# Designing a minibinder against an mRNA interferase from Eubacteriales

Target sequence: MSMIPVNRKFLRGDIYYANLEPHLGSEQGGIRPVVVVQNNTANCYSPNLIVAPVTSNTAKKPDHQAHVLVDSNRAFLQPSMILAESVQTISKGRLIRPMGRLSIPELIRLNYALLYQLDLNEWVWRKEAYERYLRYHC

Starting design: SVREVNRLEYVLQAGDPEGVPRAAPRLRELFREARARGDPDDADLAARVLGDALDFYLPDSPEYAPIKEEVERVLRQ

Predicted structure:
Amino acid sequence: MSMIPVNRKFLRGDIYYANLEPHLGSEQGGIRPVVVVQNNTANCYSPNLIVAPVTSNTAKKPDHQAHVLVDSNRAFLQPSMILAESVQTISKGRLIRPMGRLSIPELIRLNYALLYQLDLNEWVWRKEAYERYLRYHC
Amino acid sequence: SVREVNRLEYVLQAGDPEGVPRAAPRLRELFREARARGDPDDADLAARVLGDALDFYLPDSPEYAPIKEEVERVLRQ
């Protein structure tokens, strides 16, 4: 039975316990915490969320740029790691209960891990360069 | 409203030096208003973002210490 309030307003950075089964292959499965990474407009109107799963296995490739170590968040009973490389879309119906939120610094680090994993750093640079070009030629 | 709380969250994450000092007072107002009208969903929404601001920008503020306790009680519900 879900312990999510009926009118829950989901925010980017919220942490929920979720059932990620069934899964295929190397997808992150099981019942585990997930962090909402979807924009808040979509969080309001979509039946789905885009999430990053969390693991307690903090020893696995701890220096990977897509991994975000979280060692002092009271949502977790132990040090945990957010896997930005494993972002996935799930139904809101997979959520079991709220667990809390990432702190502002933790969410900022997750934003950088997502930019890295999705190769968006170069896009941000190119967008700024393109906007600079437009100012000089318009 | 949800839109205003979302905007204030973006201000807090960006660290805008003009916006950050105004965000916590406004979130406090939104939280108090939601509580006063008996709207637990809006109170919880505001509490989550106000809690972030209090934890990161105002961790030892005497001005906000009483409301921090109230926010924590709401978030435990």

Every structure and outcome here was computed by a structure prediction model, and none has been tested experimentally.

## 1. E9W, D42E and R48W

We began with E9W, D42E and R48W, and the variant was far inferior to the starting design by the score. The model could not place it confidently. In the starting binder, E9 on helix 1 hydrogen-bonded to target N40 and formed a salt bridge with R101. On helix 3, D42 paired with target K9, while R48 paired with target D14, hydrogen-bonded to the K9 backbone and lay against R8, L11 and R101. Tryptophan cannot form salt bridges, which may explain the loss, but no single mutation could be blamed.

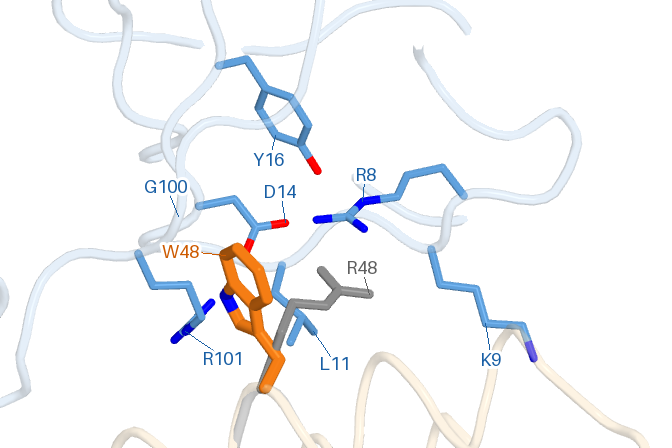
R48W overlaid on the earlier pose near target R8, K9, L11, D14 and R101, with the old side chain gray, the new one orange and target residues blue. The close-ups each come from a single predicted structure, whose polar contacts are dashed; the text follows the consensus of the predictions, so the two can differ.

## 2. Q13R

With Q13R, the modelled interface deteriorated sharply. The binder's Q13, on helix 1, had only grazed target I104, L107, I108 and N111, and the arginine variant had no reliable pose. A long, charged side chain probably suited this largely hydrophobic patch poorly.

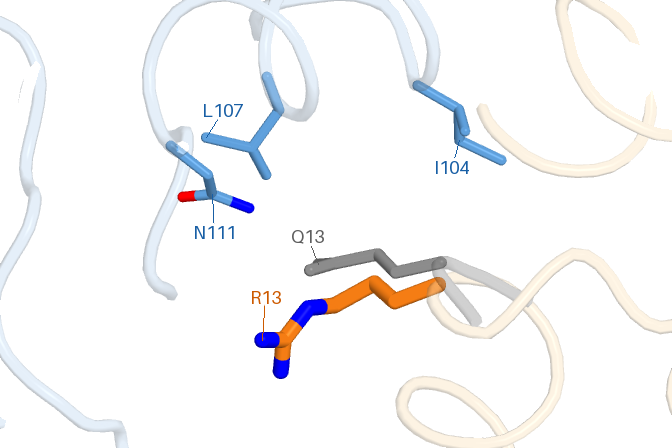
Q13R overlaid on the earlier pose, beside target I104, L107 and N111.

## 3. D44K

Next came D44K, which scored far below the incumbent, still our starting design. The binder's D44, on helix 3, had formed a salt bridge with target R8. Lysine presumably turned that attraction into repulsion, and the model no longer settled on a complex.

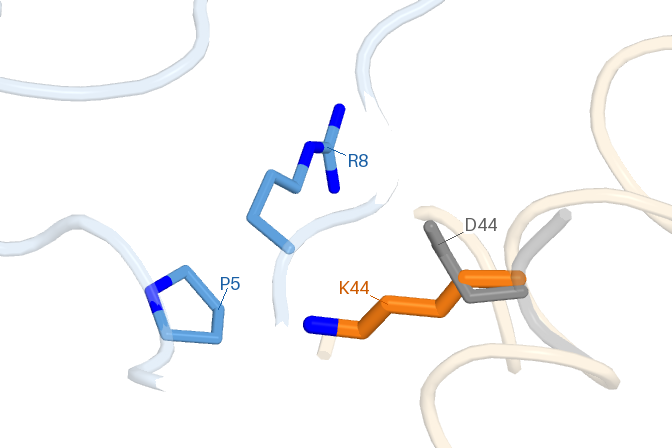
D44K overlaid on the earlier pose, near target P5 and R8.

## 4. R3H, N6S and D41E

The combination of R3H, N6S and D41E was superior by the score and became the incumbent. On helix 1, R3 had lacked a steady partner, whereas H3 rested against target Y45 and hydrogen-bonded to it. S6 kept the packing and hydrogen bond that N6 had made with target N40.

On helix 3, D41 had leaned on target N7. The longer E41 also reached R8, adding packing and a salt bridge, and hydrogen-bonded to the target's K9 backbone. Binder V2 picked up target C44 as well. This variant alone could not tell us which mutation deserved the credit.

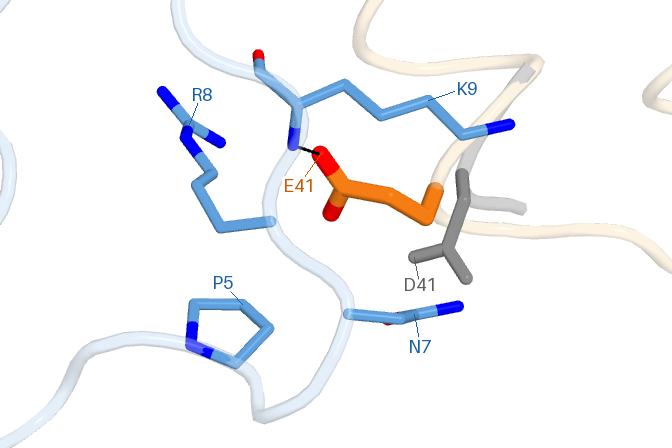
D41E beside target N7, R8 and K9.

## 5. S6N, E41F and I67V

When S6N, E41F and I67V went in together, the modelled interface deteriorated greatly. No dependable pose emerged. Phenylalanine could not reproduce E41's salt bridge to target R8, and asparagine added bulk beside target N40. Binder I67, on helix 4, had no steady target contact to lose. The individual effects remained entangled.

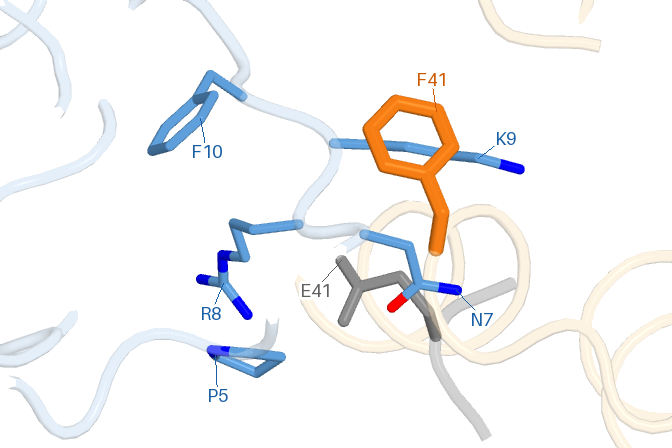
E41F overlaid on the earlier pose, near target N7, R8 and K9.

## 6. F56N

F56N proved far inferior by the score. The binder's F56, on helix 3, had packed against target I104 and P105, which the smaller, polar asparagine merely brushed. Binder V2 also lost target C44, and binder E9 lost its hydrogen bond to target N40. The aromatic ring seemed to help seat the whole binder.

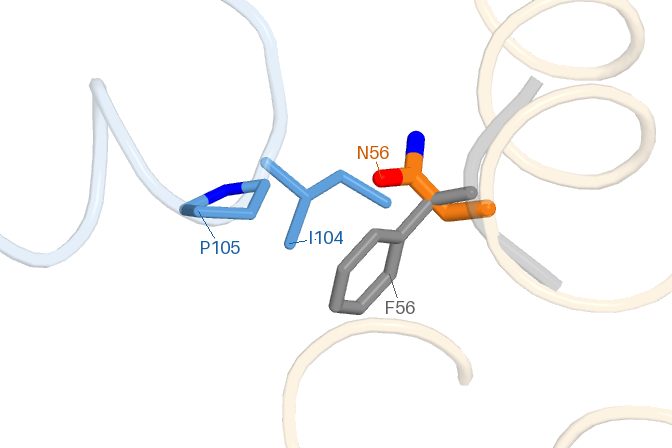
F56N beside target I104 and P105.

## 7. E41L

With E41L, the modelled interface improved, and we had a new incumbent. Yet leucine kept only the packing against target N7. The glutamate's interactions with target R8 and the K9 backbone disappeared, as did binder V2's contact with target C44.

So the contacts did not explain the gain. Leucine favors helices and costs less to remove from water than glutamate, and either property might have helped. Evidently, a salt bridge could be dispensable.

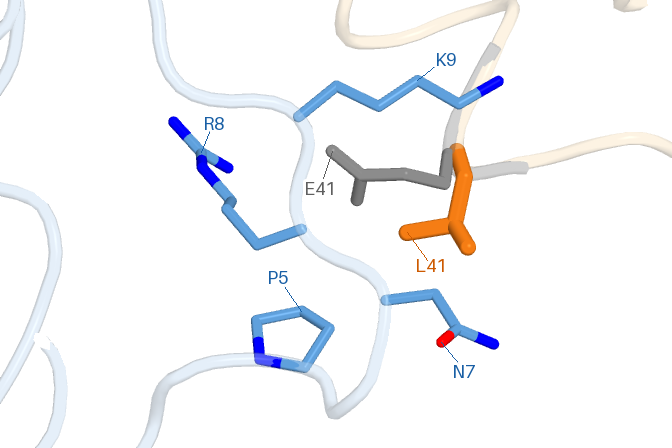
E41L beside target N7, R8 and K9.

## 8. S6N

S6N on its own scored far below the incumbent. Both side chains packed against target N40 and hydrogen-bonded to it, so the contacts offered no explanation. Perhaps the smaller serine allowed a better fit. The result did suggest that N6S had contributed to variant 4's gain, and that its reversal had hurt variant 5.

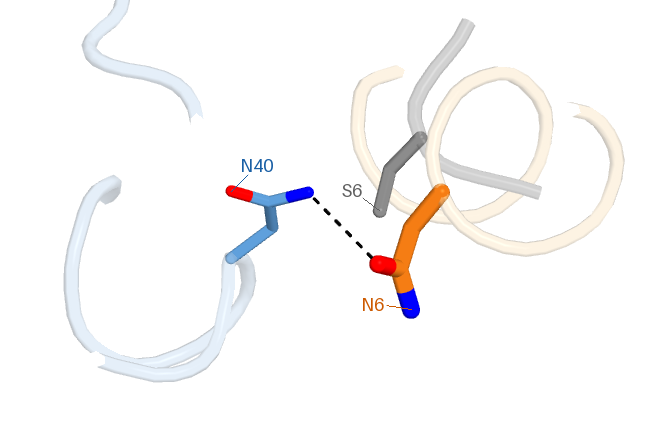
S6N beside target N40.

## 9. D52H, D55W and Y57W

D52H, D55W and Y57W, all on helix 3, made the modelled interface deteriorate severely. Its arrangement became uncertain. Binder D52 had formed a salt bridge with target R101 and packed against R101 and I104. Binder Y57 had also rested on I104, while D55 by now only skimmed target R74. Losing negative charge near arginines could have hurt, as could crowding from the new rings.

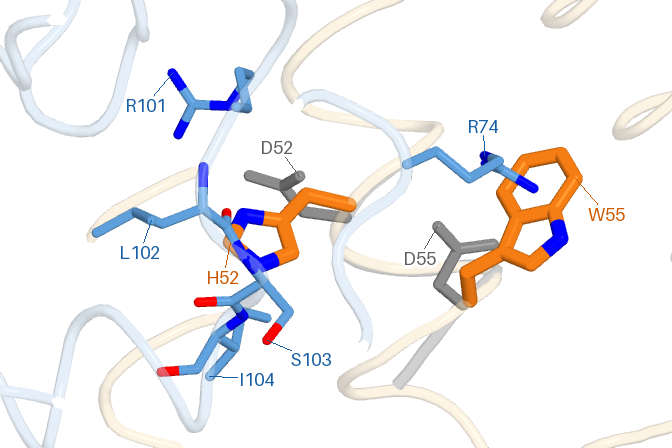
D52H and D55W overlaid on the earlier pose, near target R74, R101 and I104.

## 10. Y57R

By the score, Y57R was inferior to the incumbent. Arginine still packed against target I104, as tyrosine had. Elsewhere, binder H3 gained a contact with target T41, but binder D52 lost its packing against target R101, and binder R48 came close to that same positively charged residue. An aromatic ring was probably the better neighbor for I104, and the shifts around R101 may have added to the cost.

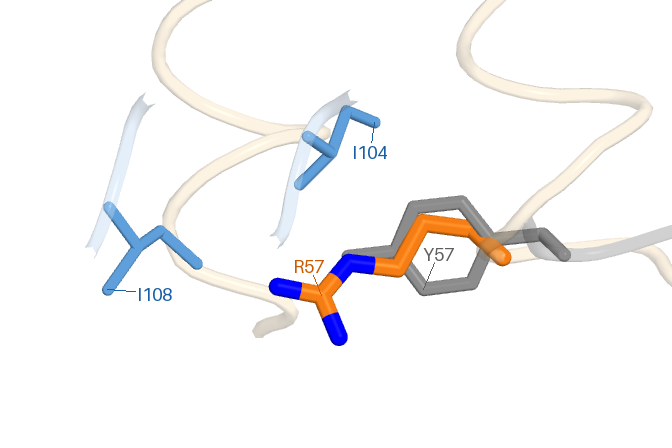
Y57R beside target I104 and I108.

## 11. V2K, Y10S and D52S

A variant carrying V2K, Y10S and D52S was far inferior by the score. The model found no convincing placement for it. Binder V2, on helix 1, had packed against target K9, where a lysine risked repulsion. Serine at 52 could not keep the salt bridge to target R101, and serine at 10 removed a ring that lightly touched target R12, N39 and N40. Any of these might have contributed.

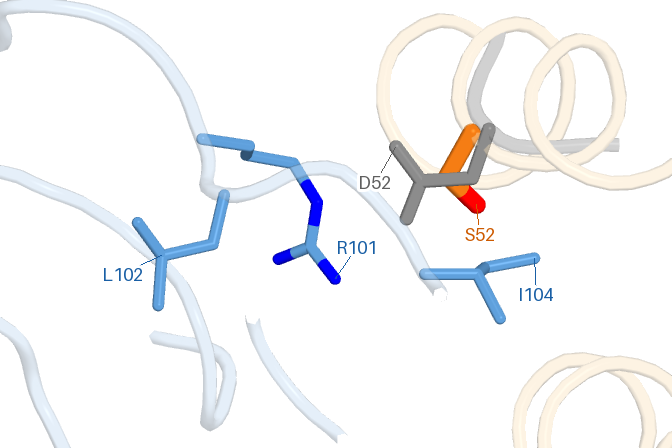
D52S overlaid on the earlier pose, near target R101, L102 and I104.

## 12. Y10N

The modelled interface deteriorated with Y10N. Tyrosine's glancing contacts from helix 1 to target R12, N39 and N40 gave way to no steady contact, and neighboring binder E9 lost its hydrogen bond to N40. The large ring may have steadied this part of the interface despite touching it so lightly.

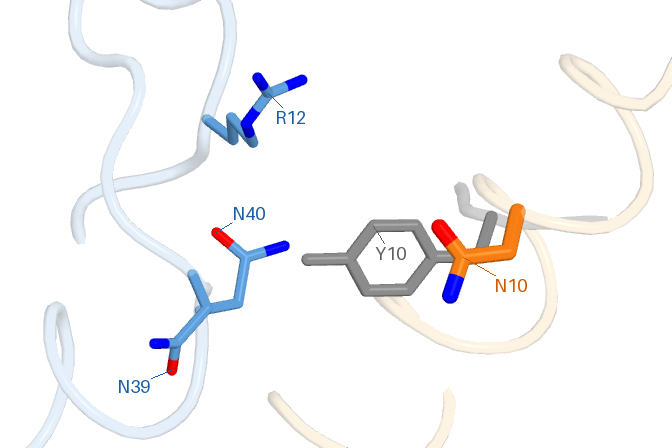
Y10N near target R12, N39 and N40.

## 13. Q13A, R48K and D52R

Together, Q13A, R48K and D52R scored far below the incumbent. Their pose could not be trusted, so we could only reason from chemistry. D52R put a positive charge where the binder had paired with target R101. R48K kept its charge but lost the branched guanidinium group, useful for reaching both target D14 and the K9 backbone. Q13A shortened the side chain facing target I104, L107 and I108. Charge reversal was a plausible culprit, though it was not isolated.

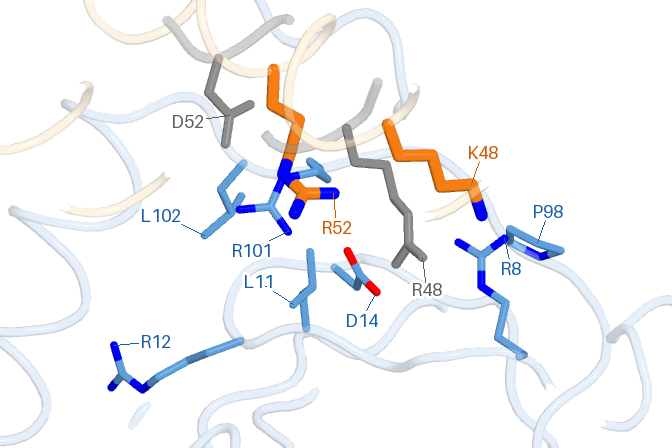
R48K and D52R overlaid on the earlier pose, near target R8, L11, D14 and R101.

## 14. L41K

L41K brought a steep deterioration of the modelled interface. Leucine had packed against target N7, whereas the lysine variant had no well-defined pose. This binder position had accommodated aspartate, glutamate and leucine, so the likely trouble was positive charge near target R8 and K9.

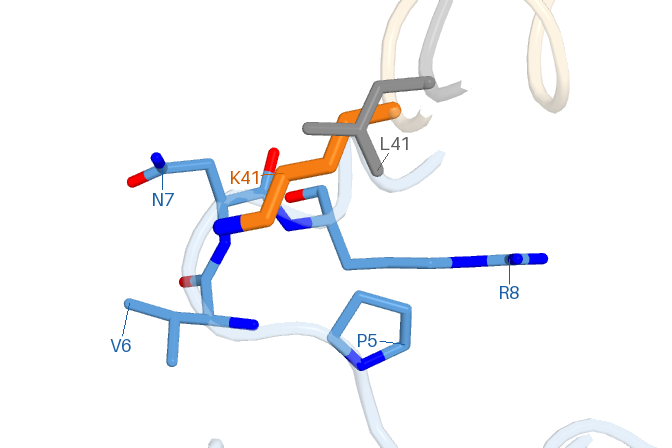
L41K overlaid on the earlier pose, near target P5, N7 and R8.

## 15. Y10N, D42W and D52Q

With Y10N, D42W and D52Q, the variant was far inferior by the score. The model was unsure where it sat. Y10N had already been unfavorable alone, and the other mutations removed the acids that paired with target K9 and R101. Every variant that altered binder D42 or D52 had fared badly, though always with other mutations aboard.

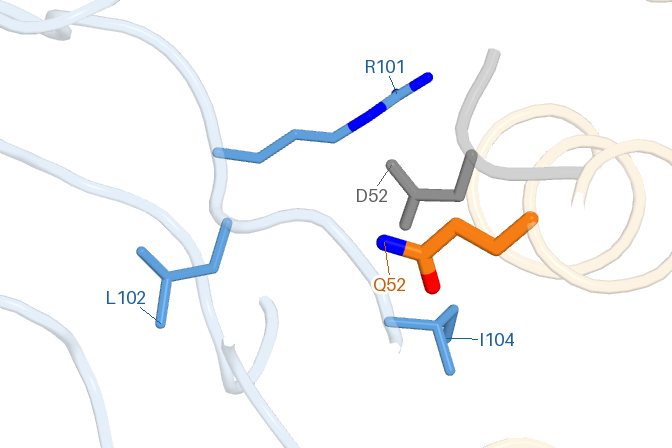
D52Q near target R101, L102 and I104.

## 16. Y10M

Y10M scored below the incumbent. Like asparagine before it, methionine made no steady target contact where tyrosine had brushed target R12, N39 and N40. Hydrophobicity alone apparently did not suffice. Tyrosine's rigid ring or its hydroxyl may have suited those polar neighbors better.

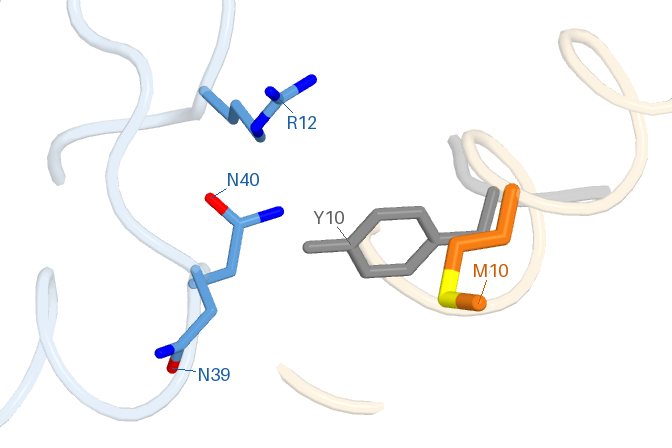
Y10M near target R12, N39 and N40.

## 17. F56N

F56N returned, now on the incumbent carrying L41, and the modelled interface deteriorated drastically. Asparagine packed against target I104 but lost P105, and binder D52 lost its packing against target R101. The same outcome in both backgrounds strengthened the case for a broad, nonpolar side chain here.

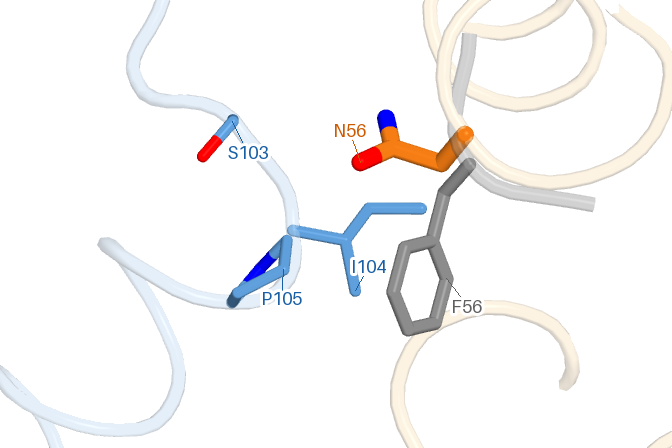
F56N beside target S103, I104 and P105.

## 18. Q13L

Q13L was superior by the score and took over as the incumbent. Where glutamine had only skirted target I104, L107 and I108, leucine packed against I104 and L107. Matching a nonpolar side chain to this nonpolar helical surface probably explained the gain, and it fitted arginine's poor showing at the same position.

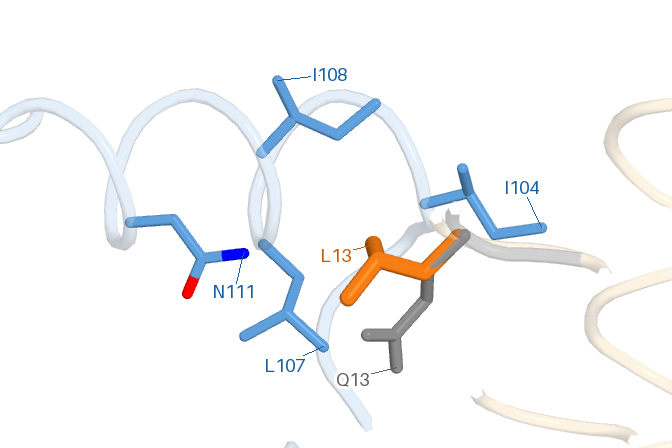
Q13L beside target I104, L107, I108 and N111.

## What the predictions favored

That variant was the best overall. It carried R3H, N6S, Q13L and D41L, the last by way of glutamate. It was far superior to the starting design by the score, and its interface was predicted with confidence.

Final design: SVHEVSRLEYVLLAGDPEGVPRAAPRLRELFREARARGDPLDADLAARVLGDALDFYLPDSPEYAPIKEEVERVLRQ

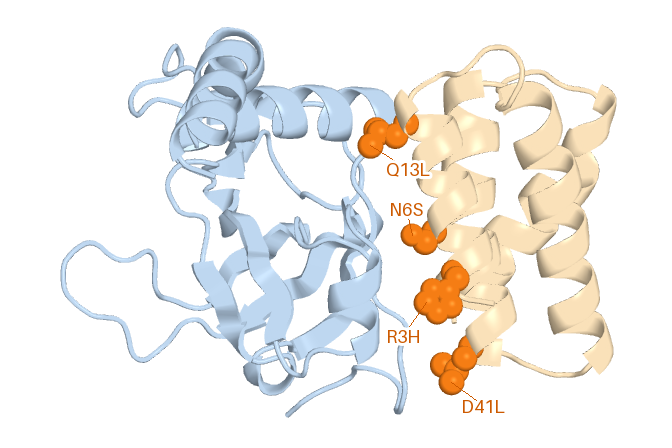
The whole final complex, with the target pale blue, the binder pale orange and side chains that differ from the start shown as orange spheres.

So what did this target want from a binder? First, the predictions favored nonpolar cover for the target helix bearing I104, P105 and L107, supplied by binder L13, F56 and Y57. Asparagine at 56 and arginine at 13 or 57 were choices to avoid.

Second, they favored acids facing the target's basic residues: binder D44 at R8, D42 at K9, and E9 and D52 at R101. Only D44 was tested alone, so the case for the others was less direct. Binder R48 supplied the opposite charge for target D14, while V2 and L45 packed against target K9, and L45 also against L11. At binder position 41, leucine beside target N7 did best. Lysine at 41 or 44 was strongly disfavored.

Finally, around target N40, the predictions favored a small serine at binder position 6 over asparagine, and tyrosine at 10 over asparagine or methionine. Histidine at binder position 3 offered packing and a hydrogen bond to target Y45, although its own contribution was never isolated.